A tryptophan beside a phenylalanine marks the helical face of the target site, where hydrophobic and charged side chains lie next to a largely acidic strand. The target is a GIY-YIG catalytic domain-containing protein from Eubacteriales, and the binder is an antibody Fv. All structures and binding outcomes are computational estimates, and none has been measured.

Target sequence: MKDKKSKKALRAQYEERTITGGVYVIRNTQSGQILLESTTDLTGSRNRFDFARKTGAGVNLKLQRDWSHLGGDQFEFEVLETLDKSETQTGEAFAEDLEVLEEFWQEKLKDAYFY

Starting design: VH: QVQLQESGPGLVAPSQSLSITCTVSGFLLSDYSVNWVRQPPGKGLEWLGMIWAGGYTEYNSALKSRLSISKDNSKSQVFLKMNSLHTDDTARYYCARTKLLGLEYWGQGTTVTVSS VL: DIVLTQSPASLSASVGETVTITCRASGNLYNRLAWYQQKQGKSPQLLVYYGSKLADGVPSRFSGSGSGTQYSLKINSLQPDDFGSYYCQHAYSPYTFGGGTKLEIK

Backbone model:
């Protein structure tokens, strides 16, 4: 395979990567209490949760008391809705869309037990 | 590439049940919400209901008693069931993926005729 | 349930003209309103979401505006390809479509 073709294939794969944000909850499975947040980087937010679960480090401040008492295994990460960034959309406009989506889910889940 | 495709029975007798399948590709149903919309011949669009990424459902209040929406994430399929069909249920049925409370990607739709 | 009243029901205009279609809600939508174009025999296409945000690939001659209970879709410099039906839709639980506006080219 020519070096030129291999580099072009890698660039195409990178350019096909979709930037994905969303709204998610972290649920205390013992109390039913939830933390609802939005993110422009859903993969990054999931990875931070997984890291906190594995190591106990980097726990969200609102969760720290219950996390230390119950352990990370009692918490679940659940995506409520995913939003792709469009190719013509600025990063700022994408963040605004996620704020709107978070507001919608806060209203939809207004009867939930929040952190 | 995001795609949605509806598959339905074509012709159904009154009083029977309608089942339509929406098969999706290019995204995971566990991450995105899907809506059902219909359009009777020569008339406007009517929202039927939706299933959220997490599995919650919501329905058009006028039709709620006859509708059921479900999905199978592993098969990339969303299902619409409507009971007690009337001739007024004759329409083109669409599924569509949500984008920030609007409907960005639509299937081509499938026509269902309710006739004896 | 919030009711949408879309006007006019039909509209005739010439290529190059500017038209405005309105959607009035019976209660505050908080900008949770979208606009769609549907050409005959085709699926609807999203034009505008969240009141005024232009969907990907939609020409800038389309614009959405409004707030609260009153929203508008404006089409500047009509093209032959713009004729068809237009629908507003709110997403303030549950979702509902307006009755539609048929745009015909004179």
């Amino acid at each position: 395979m020519k070096d030129k073709k291999s580099k072009k294939a890698l660039r195409a794969q990178y350019e096909e990567r979709t930037i994905t944000g969303g709204v998610y909850v972290i649920r205390n499975t013992q109390s039913g209490q939830i933390l609802l947040e939005s993110t422009t980087d859903l993969t990054g937010s999931r990875n931070r949760f997984d890291f906190a679960r594995k190591t106990g480090a980097g726990v969200n401040l609102k969760l720290q008391r219950d996390w230390s008492h119950l352990g990370g295994d009692q918490f679940e990460f659940e995506v409520l809705e995913t939003l792709d960034k469009s190719e013509t959309q600025t990063g700022e406009a994408f963040a605004e869309d996620l704020e709107v989506l978070e507001e919608f889910w806060q209203e939809k889940l207004k009867d939930a037990y929040f952190y | 590439q995001v795609q949605l495709q509806e598959s339905g029975p074509g012709l159904v007798a009154p009083s029977q049940s309608l089942s339509i399948t929406c098969t999706v590709s290019g995204f995971l149903l566990s991450d995105y919400s899907v809506n059902w919309v219909r359009q009777p011949p020569g008339k406007g669009l009517e929202w039927l209901g939706m299933i959220w990424a997490g599995g919650y459902t919501e329905y058009n209040s006028a039709l709620k008693s006859r509708l059921s929406i479900s999905k199978d994430n592993s098969k990339s399929q969303v299902f619409l069931k409507m009971n007690s069909l009337h001739t007024d249920d004759t329409a083109r049925y669409y599924c569509a993926r949500t984008k920030l409370l609007g409907l960005e990607y639509w299937g081509q739709g499938t026509t269902v005729t309710v006739s004896s | 349930d919030i009711v949408l009243t879309q006007s006019p029901a039909s509209l005739s205009a010439s290529v190059g003209e500017t038209v405005t279609i309105t959607c009035r809600a019976s209660g505050n939508l908080y900008n949770r309103l979208a606009w769609y174009q549907q050409k005959q025999g085709k699926s609807p296409q999203l034009l505008v979401y969240y009141g005024s945000k232009l969907a990907d690939g939609v020409p800038s001659r389309f614009s959405g505006s409004g707030s609260g209970t009153q929203y508008s879709l404006k089409i500047n410099s009509l093209q032959p390809d713009d004729f068809g039906s237009y629908y507003c839709q709110h997403a303030y639980s549950p979702y509902t479509f307006g009755g539609g506006t048929k745009l015909e080219i004179k």

Numbering runs sequentially along each chain. Binder residues are marked heavy or light, and unmarked residues belong to the target. The parent sequence is the best design at the time of each trial.

## Trial 1

The replacements are heavy D31N, heavy L100F and light Y92G. Originally, heavy Asp31 hydrogen-bonds to Thr82, heavy Leu100 rests against Asp97, Val100 and Leu101, and light Tyr92 hydrogen-bonds to Glu107. Predicted binding is probably indistinguishable from that of the parent sequence, which is kept. Heavy Phe100 additionally reaches Glu81 and Leu83, but the other two positions lose their hydrogen bonds, so gains and losses may cancel.

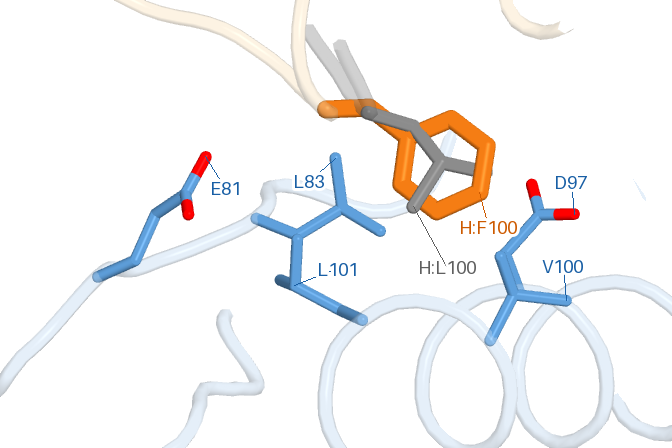
Heavy L100F near Leu83, Asp97, Val100 and Leu101, with the old side chain gray, the new one orange and target residues blue. Only one of the repeated predictions is pictured each time, with dashes for its possible hydrogen bonds; the text follows the consensus of the predictions, so the two can differ.

## Trial 2

Heavy D31R changes a partner of Thr82, and heavy W52L shrinks a ring lying against Phe104, Trp105 and Lys108. Predicted affinity is diminished. The variant cannot be placed reliably, although leucine plausibly covers less of this aromatic patch.

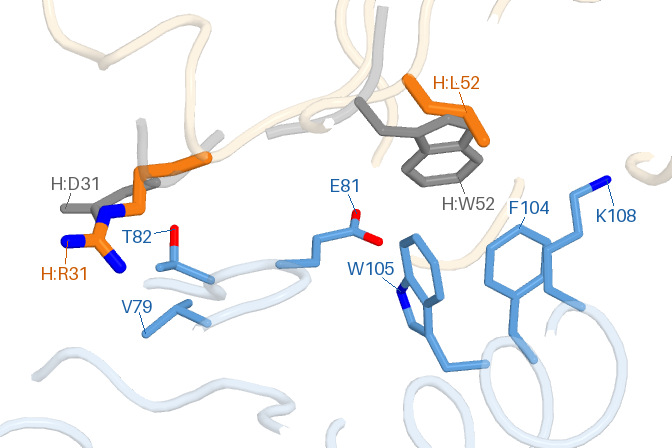
Heavy D31R and W52L with Thr82, Phe104, Trp105 and Lys108.

## Trial 3

Heavy Y32F, E58R and L101N alter, respectively, a hydrogen bond to Asp84, a salt bridge with Lys108 and a contact with Phe104. Modelled binding deteriorates sharply, and no dependable pose emerges. Losing a hydroxyl, facing lysine with arginine and making a hydrophobic contact polar could each contribute.

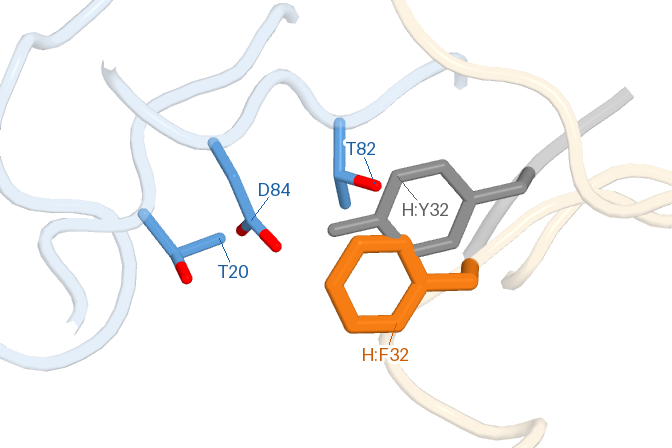
Heavy Y32F beside Thr82 and Asp84.

## Trial 4

Heavy Y32A and light Y49F remove hydroxyls bonded to Asp84 and Asp97, while heavy L100I reshapes the residue against Asp97, Val100 and Leu101. With these replacements, predicted affinity falls. Heavy Ile100 trades Leu101 for Leu83, and both hydrogen bonds disappear, which may explain the decline.

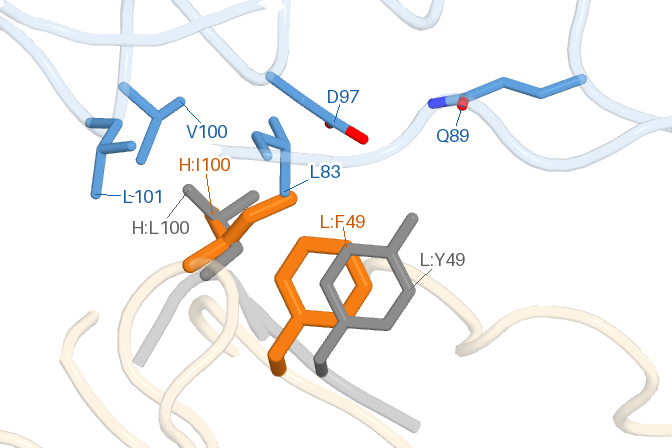
Heavy L100I and light Y49F near Leu83, Asp97, Val100 and Leu101.

## Trial 5

Heavy A53L enlarges a residue that grazes Leu80, while light Y30K and N31K change residues without stable target contacts. The binder is predicted to hold the target more tightly, and this variant becomes the parent sequence. Heavy Leu53 settles against Leu80 and Glu81, and light Lys30 forms a salt bridge with Glu107, while light Lys31 stays free. The added packing and charge pairing apparently outweigh lost heavy-chain contacts with Thr82 and Asp84.

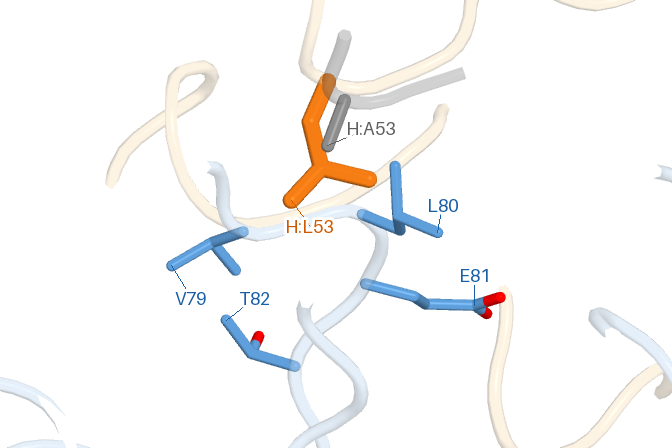
Heavy A53L along Val79, Leu80, Glu81 and Thr82.

## Trial 6

Light K30E, Y50L and D56N affect, respectively, the Glu107 salt bridge, a contact with Val100 and hydrogen bonds to Ser86 and Thr88. Together they weaken predicted binding. Light Leu50 still meets Val100, but the other two positions disengage. A glutamate is probably ill suited to this acidic stretch of helix.

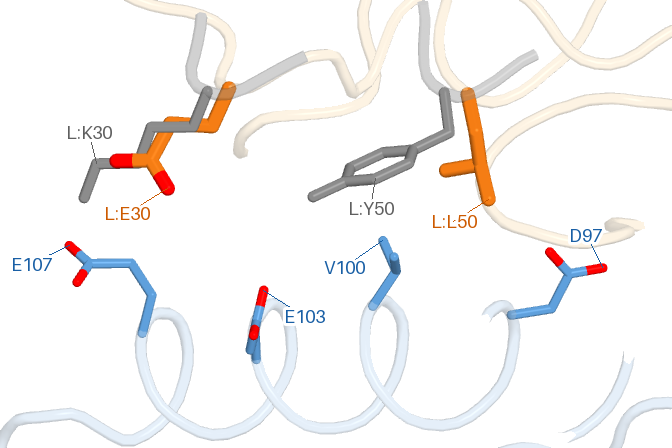
Light Y50L and K30E with Asp97, Val100, Glu103 and Glu107.

## Trial 7

Heavy G26H changes a non-contacting position, light R32L removes a partner of Glu107, and light Y50W enlarges the ring against Val100. Predicted binding is looser than in the parent sequence. Light Leu32 meets Phe104, and light Trp50 spreads over Asp97, Val100 and Leu101. The pose shifts and heavy Leu100 loses Asp97 and Leu101, suggesting that the larger ring displaces an existing contact.

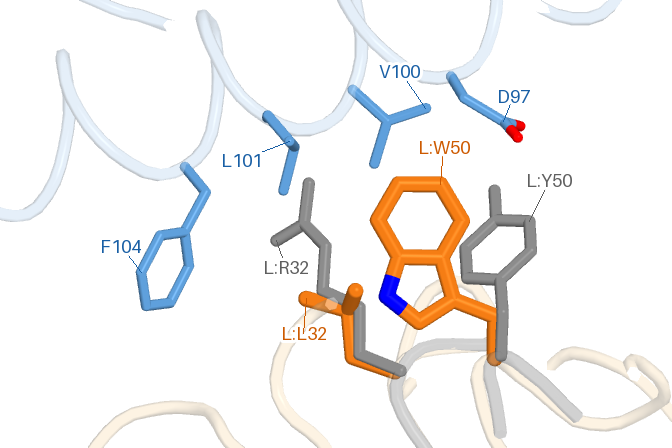
Light Y50W and R32L near Asp97, Val100, Leu101 and Phe104, with the old binder laid onto the new pose.

## Trial 8

Heavy L53I alters the residue against Leu80 and Glu81, and light Y49P replaces a framework tyrosine hydrogen-bonded to Asp97. Computed affinity is diminished. Heavy Ile53 keeps the same partners, whereas light Pro49 leaves the target, making the proline the likelier cause.

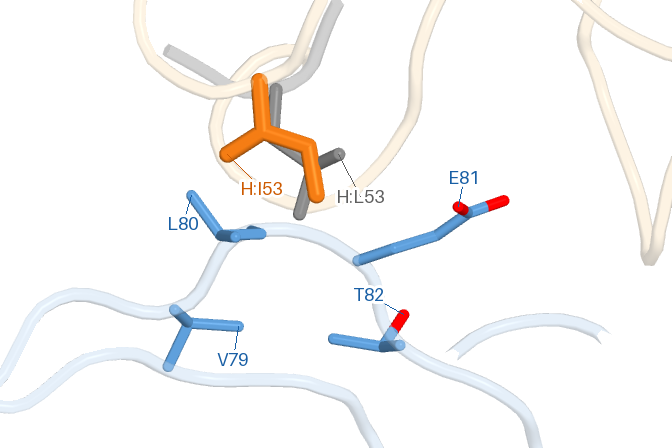
Heavy L53I beside Leu80 and Glu81.

## Trial 9

Heavy Y32K, heavy L53F and light K30L replace the respective partners of Asp84, of Leu80 and Glu81, and of Glu107. Predicted binding deteriorates greatly. Heavy Lys32 hydrogen-bonds to Thr82 instead, heavy Phe53 extends to Trp105, and light Leu30 makes no lasting contact. The lost salt bridge may contribute, but the contacts do not explain so large a drop.

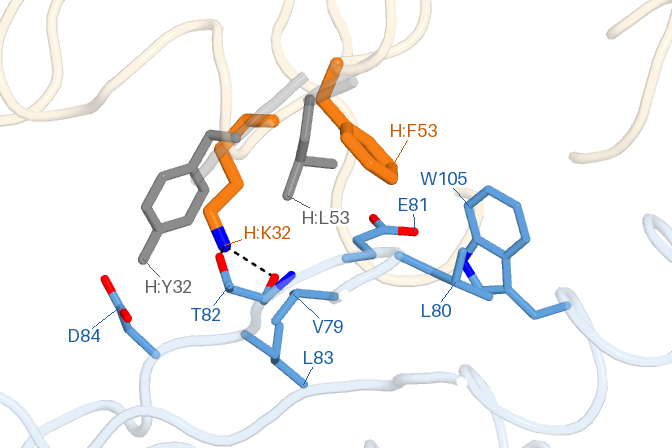
Heavy L53F and Y32K with Leu80, Glu81, Thr82, Asp84 and Trp105.

## Trial 10

Heavy G26W changes a non-contacting residue, heavy W52D replaces the ring against Phe104, Trp105 and Lys108, and light Y92N replaces one against Phe104 and Glu107. Modelled affinity falls steeply. Neither new heavy residue engages the target, and light Asn92 only brushes Phe104. Uncovering the aromatic patch is the probable cost, consistent with trial 2.

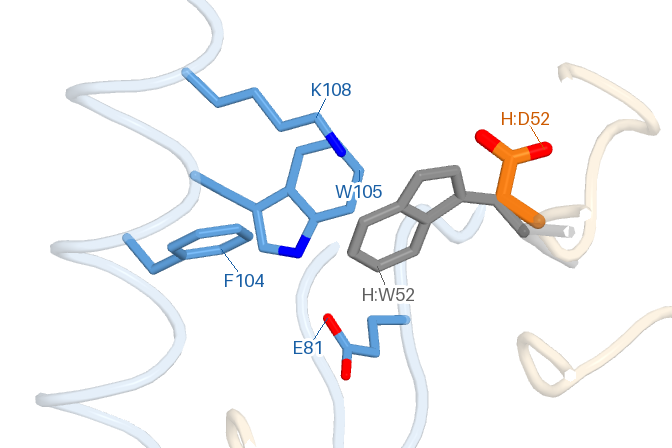
Heavy W52D with Glu81, Phe104, Trp105 and Lys108.

## Trial 11

Heavy D31N and L100F recur, now with heavy G102S. The old residues respectively touch Thr82, cover Asp97, Val100 and Leu101, and make no stable contact. The binder is expected to grip more tightly, and all three replacements are carried forward. Heavy Asn31 keeps a hydrogen bond to Thr82, heavy Phe100 adds Leu83, and heavy Ser102 stays free. The ring plausibly fills the space between strand and helix better, although the result in trial 1 shows that context matters.

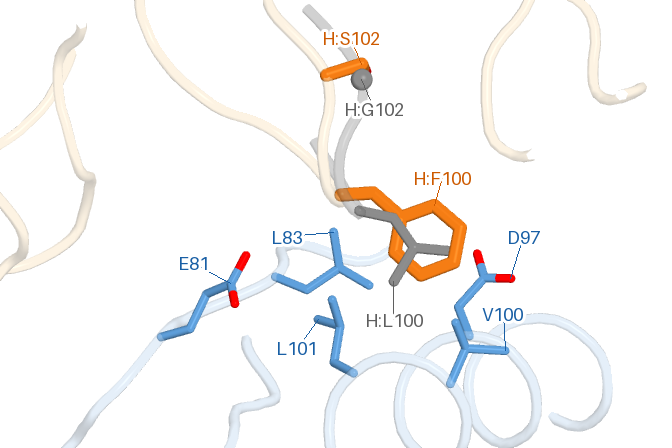
Heavy L100F and G102S near Leu83, Asp97, Val100 and Leu101.

## Trial 12

Heavy E58Y and light K53N remove salt bridges with Lys108 and Asp97, and heavy F100Y adds a hydroxyl to the ring between Leu83 and Leu101. These replacements greatly weaken predicted binding. The pose is uncertain, so the cost of the lost charges cannot be separated from that of the hydroxyl.

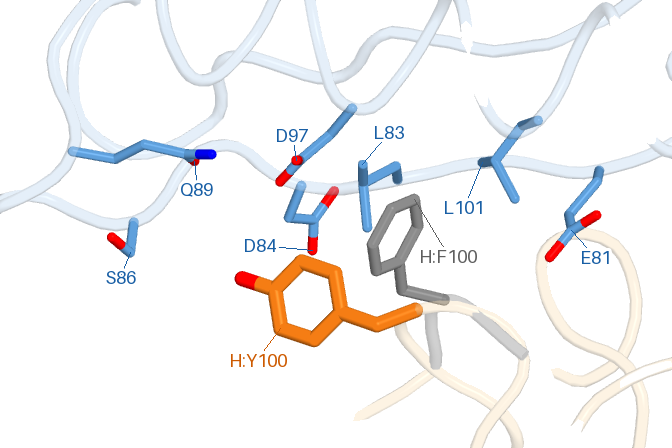
Heavy F100Y near Leu83, Asp97 and Leu101, with the variant laid onto the earlier design's pose.

## Trial 13

Heavy E58D shortens the partner of Lys108, and heavy F100D replaces the ring against Leu83, Asp97, Val100 and Leu101. Predicted binding is far looser than in the parent sequence, and the variant has no reliable placement. A carboxylate among hydrophobic residues and beside Asp97 is the likelier problem.

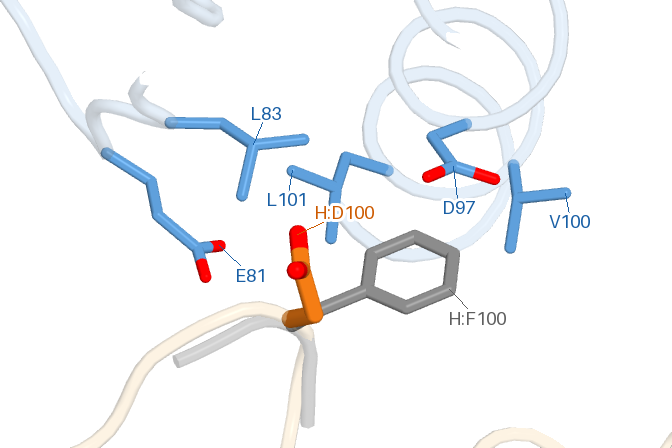
Heavy F100D near Leu83, Asp97, Val100 and Leu101, with the variant laid onto the earlier design's pose.

## Trial 14

Heavy Y56M and light Y92G replace tyrosines that only skim Lys108 and Glu107, respectively. Predicted affinity is improved, and both enter the parent sequence. Heavy Met56 lies against Trp105, while light Gly92 is marginally in touch with Lys108. A flexible methionine probably suits the indole surface, and the light tyrosine has little contact left to lose.

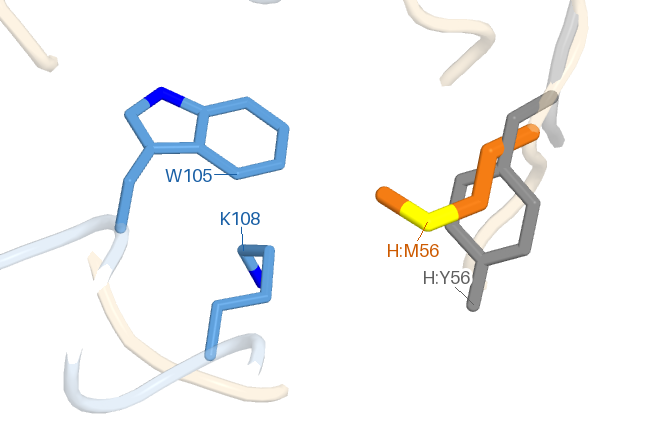
Heavy Y56M beside Trp105 and Lys108.

## Trial 15

Heavy F100K replaces the ring spanning Leu83, Asp97, Val100 and Leu101, and light G92S changes a residue just within reach of Lys108. Computed binding deteriorates markedly. Heavy Lys100 keeps Leu83 and forms a salt bridge with Asp97 but gives up Val100 and Leu101, while light Ser92 is disengaged. Charge pairing appears to be a poor substitute for hydrophobic packing here.

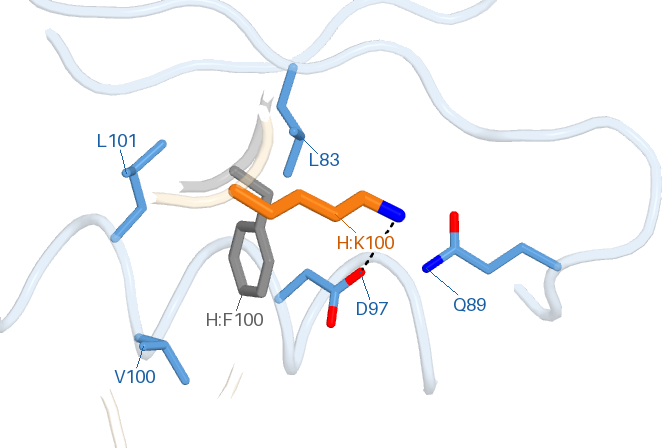
Heavy F100K among Leu83, Asp97, Val100 and Leu101.

## Trial 16

Heavy E58D again shortens the partner of Lys108, and heavy K99R changes a residue that grazes Leu83. Predicted affinity rises, and both replacements are retained. Heavy Asp58 preserves the salt bridge, which points to heavy F100D as the liability in trial 13. Heavy Arg99 lies along Leu83 and hydrogen-bonds to the Asp84 backbone, probably helped by its longer reach.

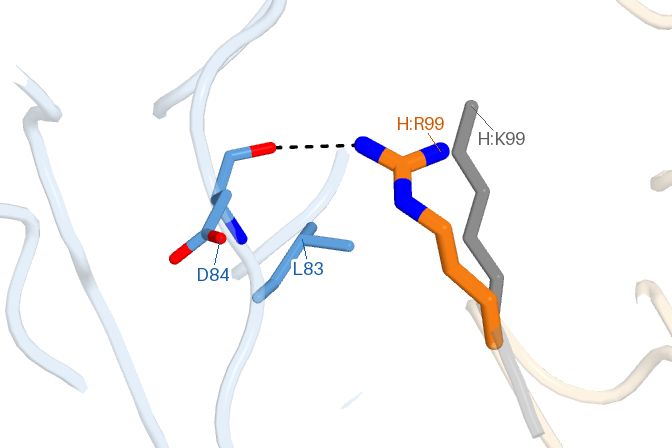
Heavy K99R beside Leu83 and Asp84.

## Trial 17

Heavy Y32H changes a residue now only loosely touching Asp84, while heavy S33A and light P94V change non-contacting positions. The binder is predicted to hold on more tightly, and this variant becomes the parent sequence. Heavy His32 merely brushes Thr82, and the other two remain off the target. The contacts do not account for the gain.

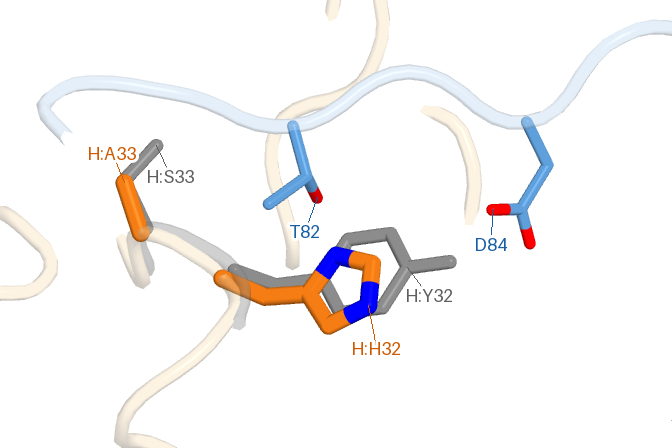
Heavy Y32H and S33A near Thr82 and Asp84.

## Trial 18

Heavy R99L replaces the partner of Leu83 and Asp84, heavy L101I alters a contact with Leu101 and Phe104, and light S93T changes a marginal neighbour of Lys108. Together they sharply weaken predicted binding. Heavy Leu99 loses the backbone hydrogen bond and most contact with Leu83, heavy Ile101 keeps only Phe104, and light Thr93 remains peripheral. Loosening on both sides of heavy Phe100 is the likely cause.

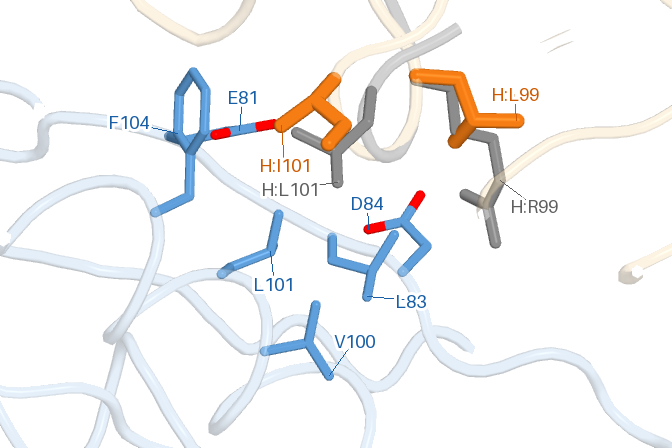
Heavy L101I and R99L with Leu83, Asp84, Leu101 and Phe104.

## Final design and target preferences

The best design comes from trial 17 and combines the replacements of trials 5, 11, 14, 16 and 17. It is predicted to bind far better than the starting design, with a confidently modelled interface.

Final design: VH: QVQLQESGPGLVAPSQSLSITCTVSGFLLSNHAVNWVRQPPGKGLEWLGMIWLGGMTDYNSALKSRLSISKDNSKSQVFLKMNSLHTDDTARYYCARTRFLSLEYWGQGTTVTVSS VL: DIVLTQSPASLSASVGETVTITCRASGNLKKRLAWYQQKQGKSPQLLVYYGSKLADGVPSRFSGSGSGTQYSLKINSLQPDDFGSYYCQHAGSVYTFGGGTKLEIK

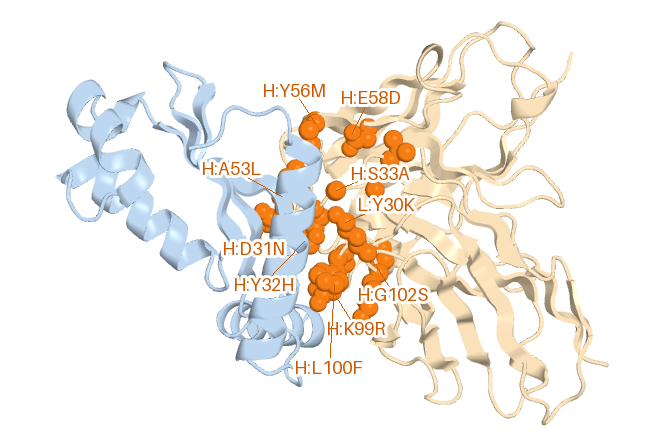
The final complex, with the target pale blue, the binder pale orange and side chains that differ from the start as orange spheres.

The predictions favor hydrophobic side chains at the center of the interface. Heavy Phe100 covers Leu83, Val100 and Leu101, flanked by heavy Leu101 and light Tyr50. Heavy Trp52 and Met56 cover the patch around Trp105. Along the strand, they favor leucine at heavy 53 and hydrogen bonding from heavy Asn31 to Thr82 and from heavy Arg99 to the Asp84 backbone.

At the rim, the predictions favor complementary charges: an acid at heavy 58 for Lys108, basic residues at light 30 and 32 for Glu107, and lysine at light 53 for Asp97. Because every replacement is tested in combination, individual contributions remain inferences. The modelled outcomes argue against charged or polar residues at heavy 100, smaller residues at heavy 52, loss of the tyrosine at light 49, and removing or reversing the rim charges.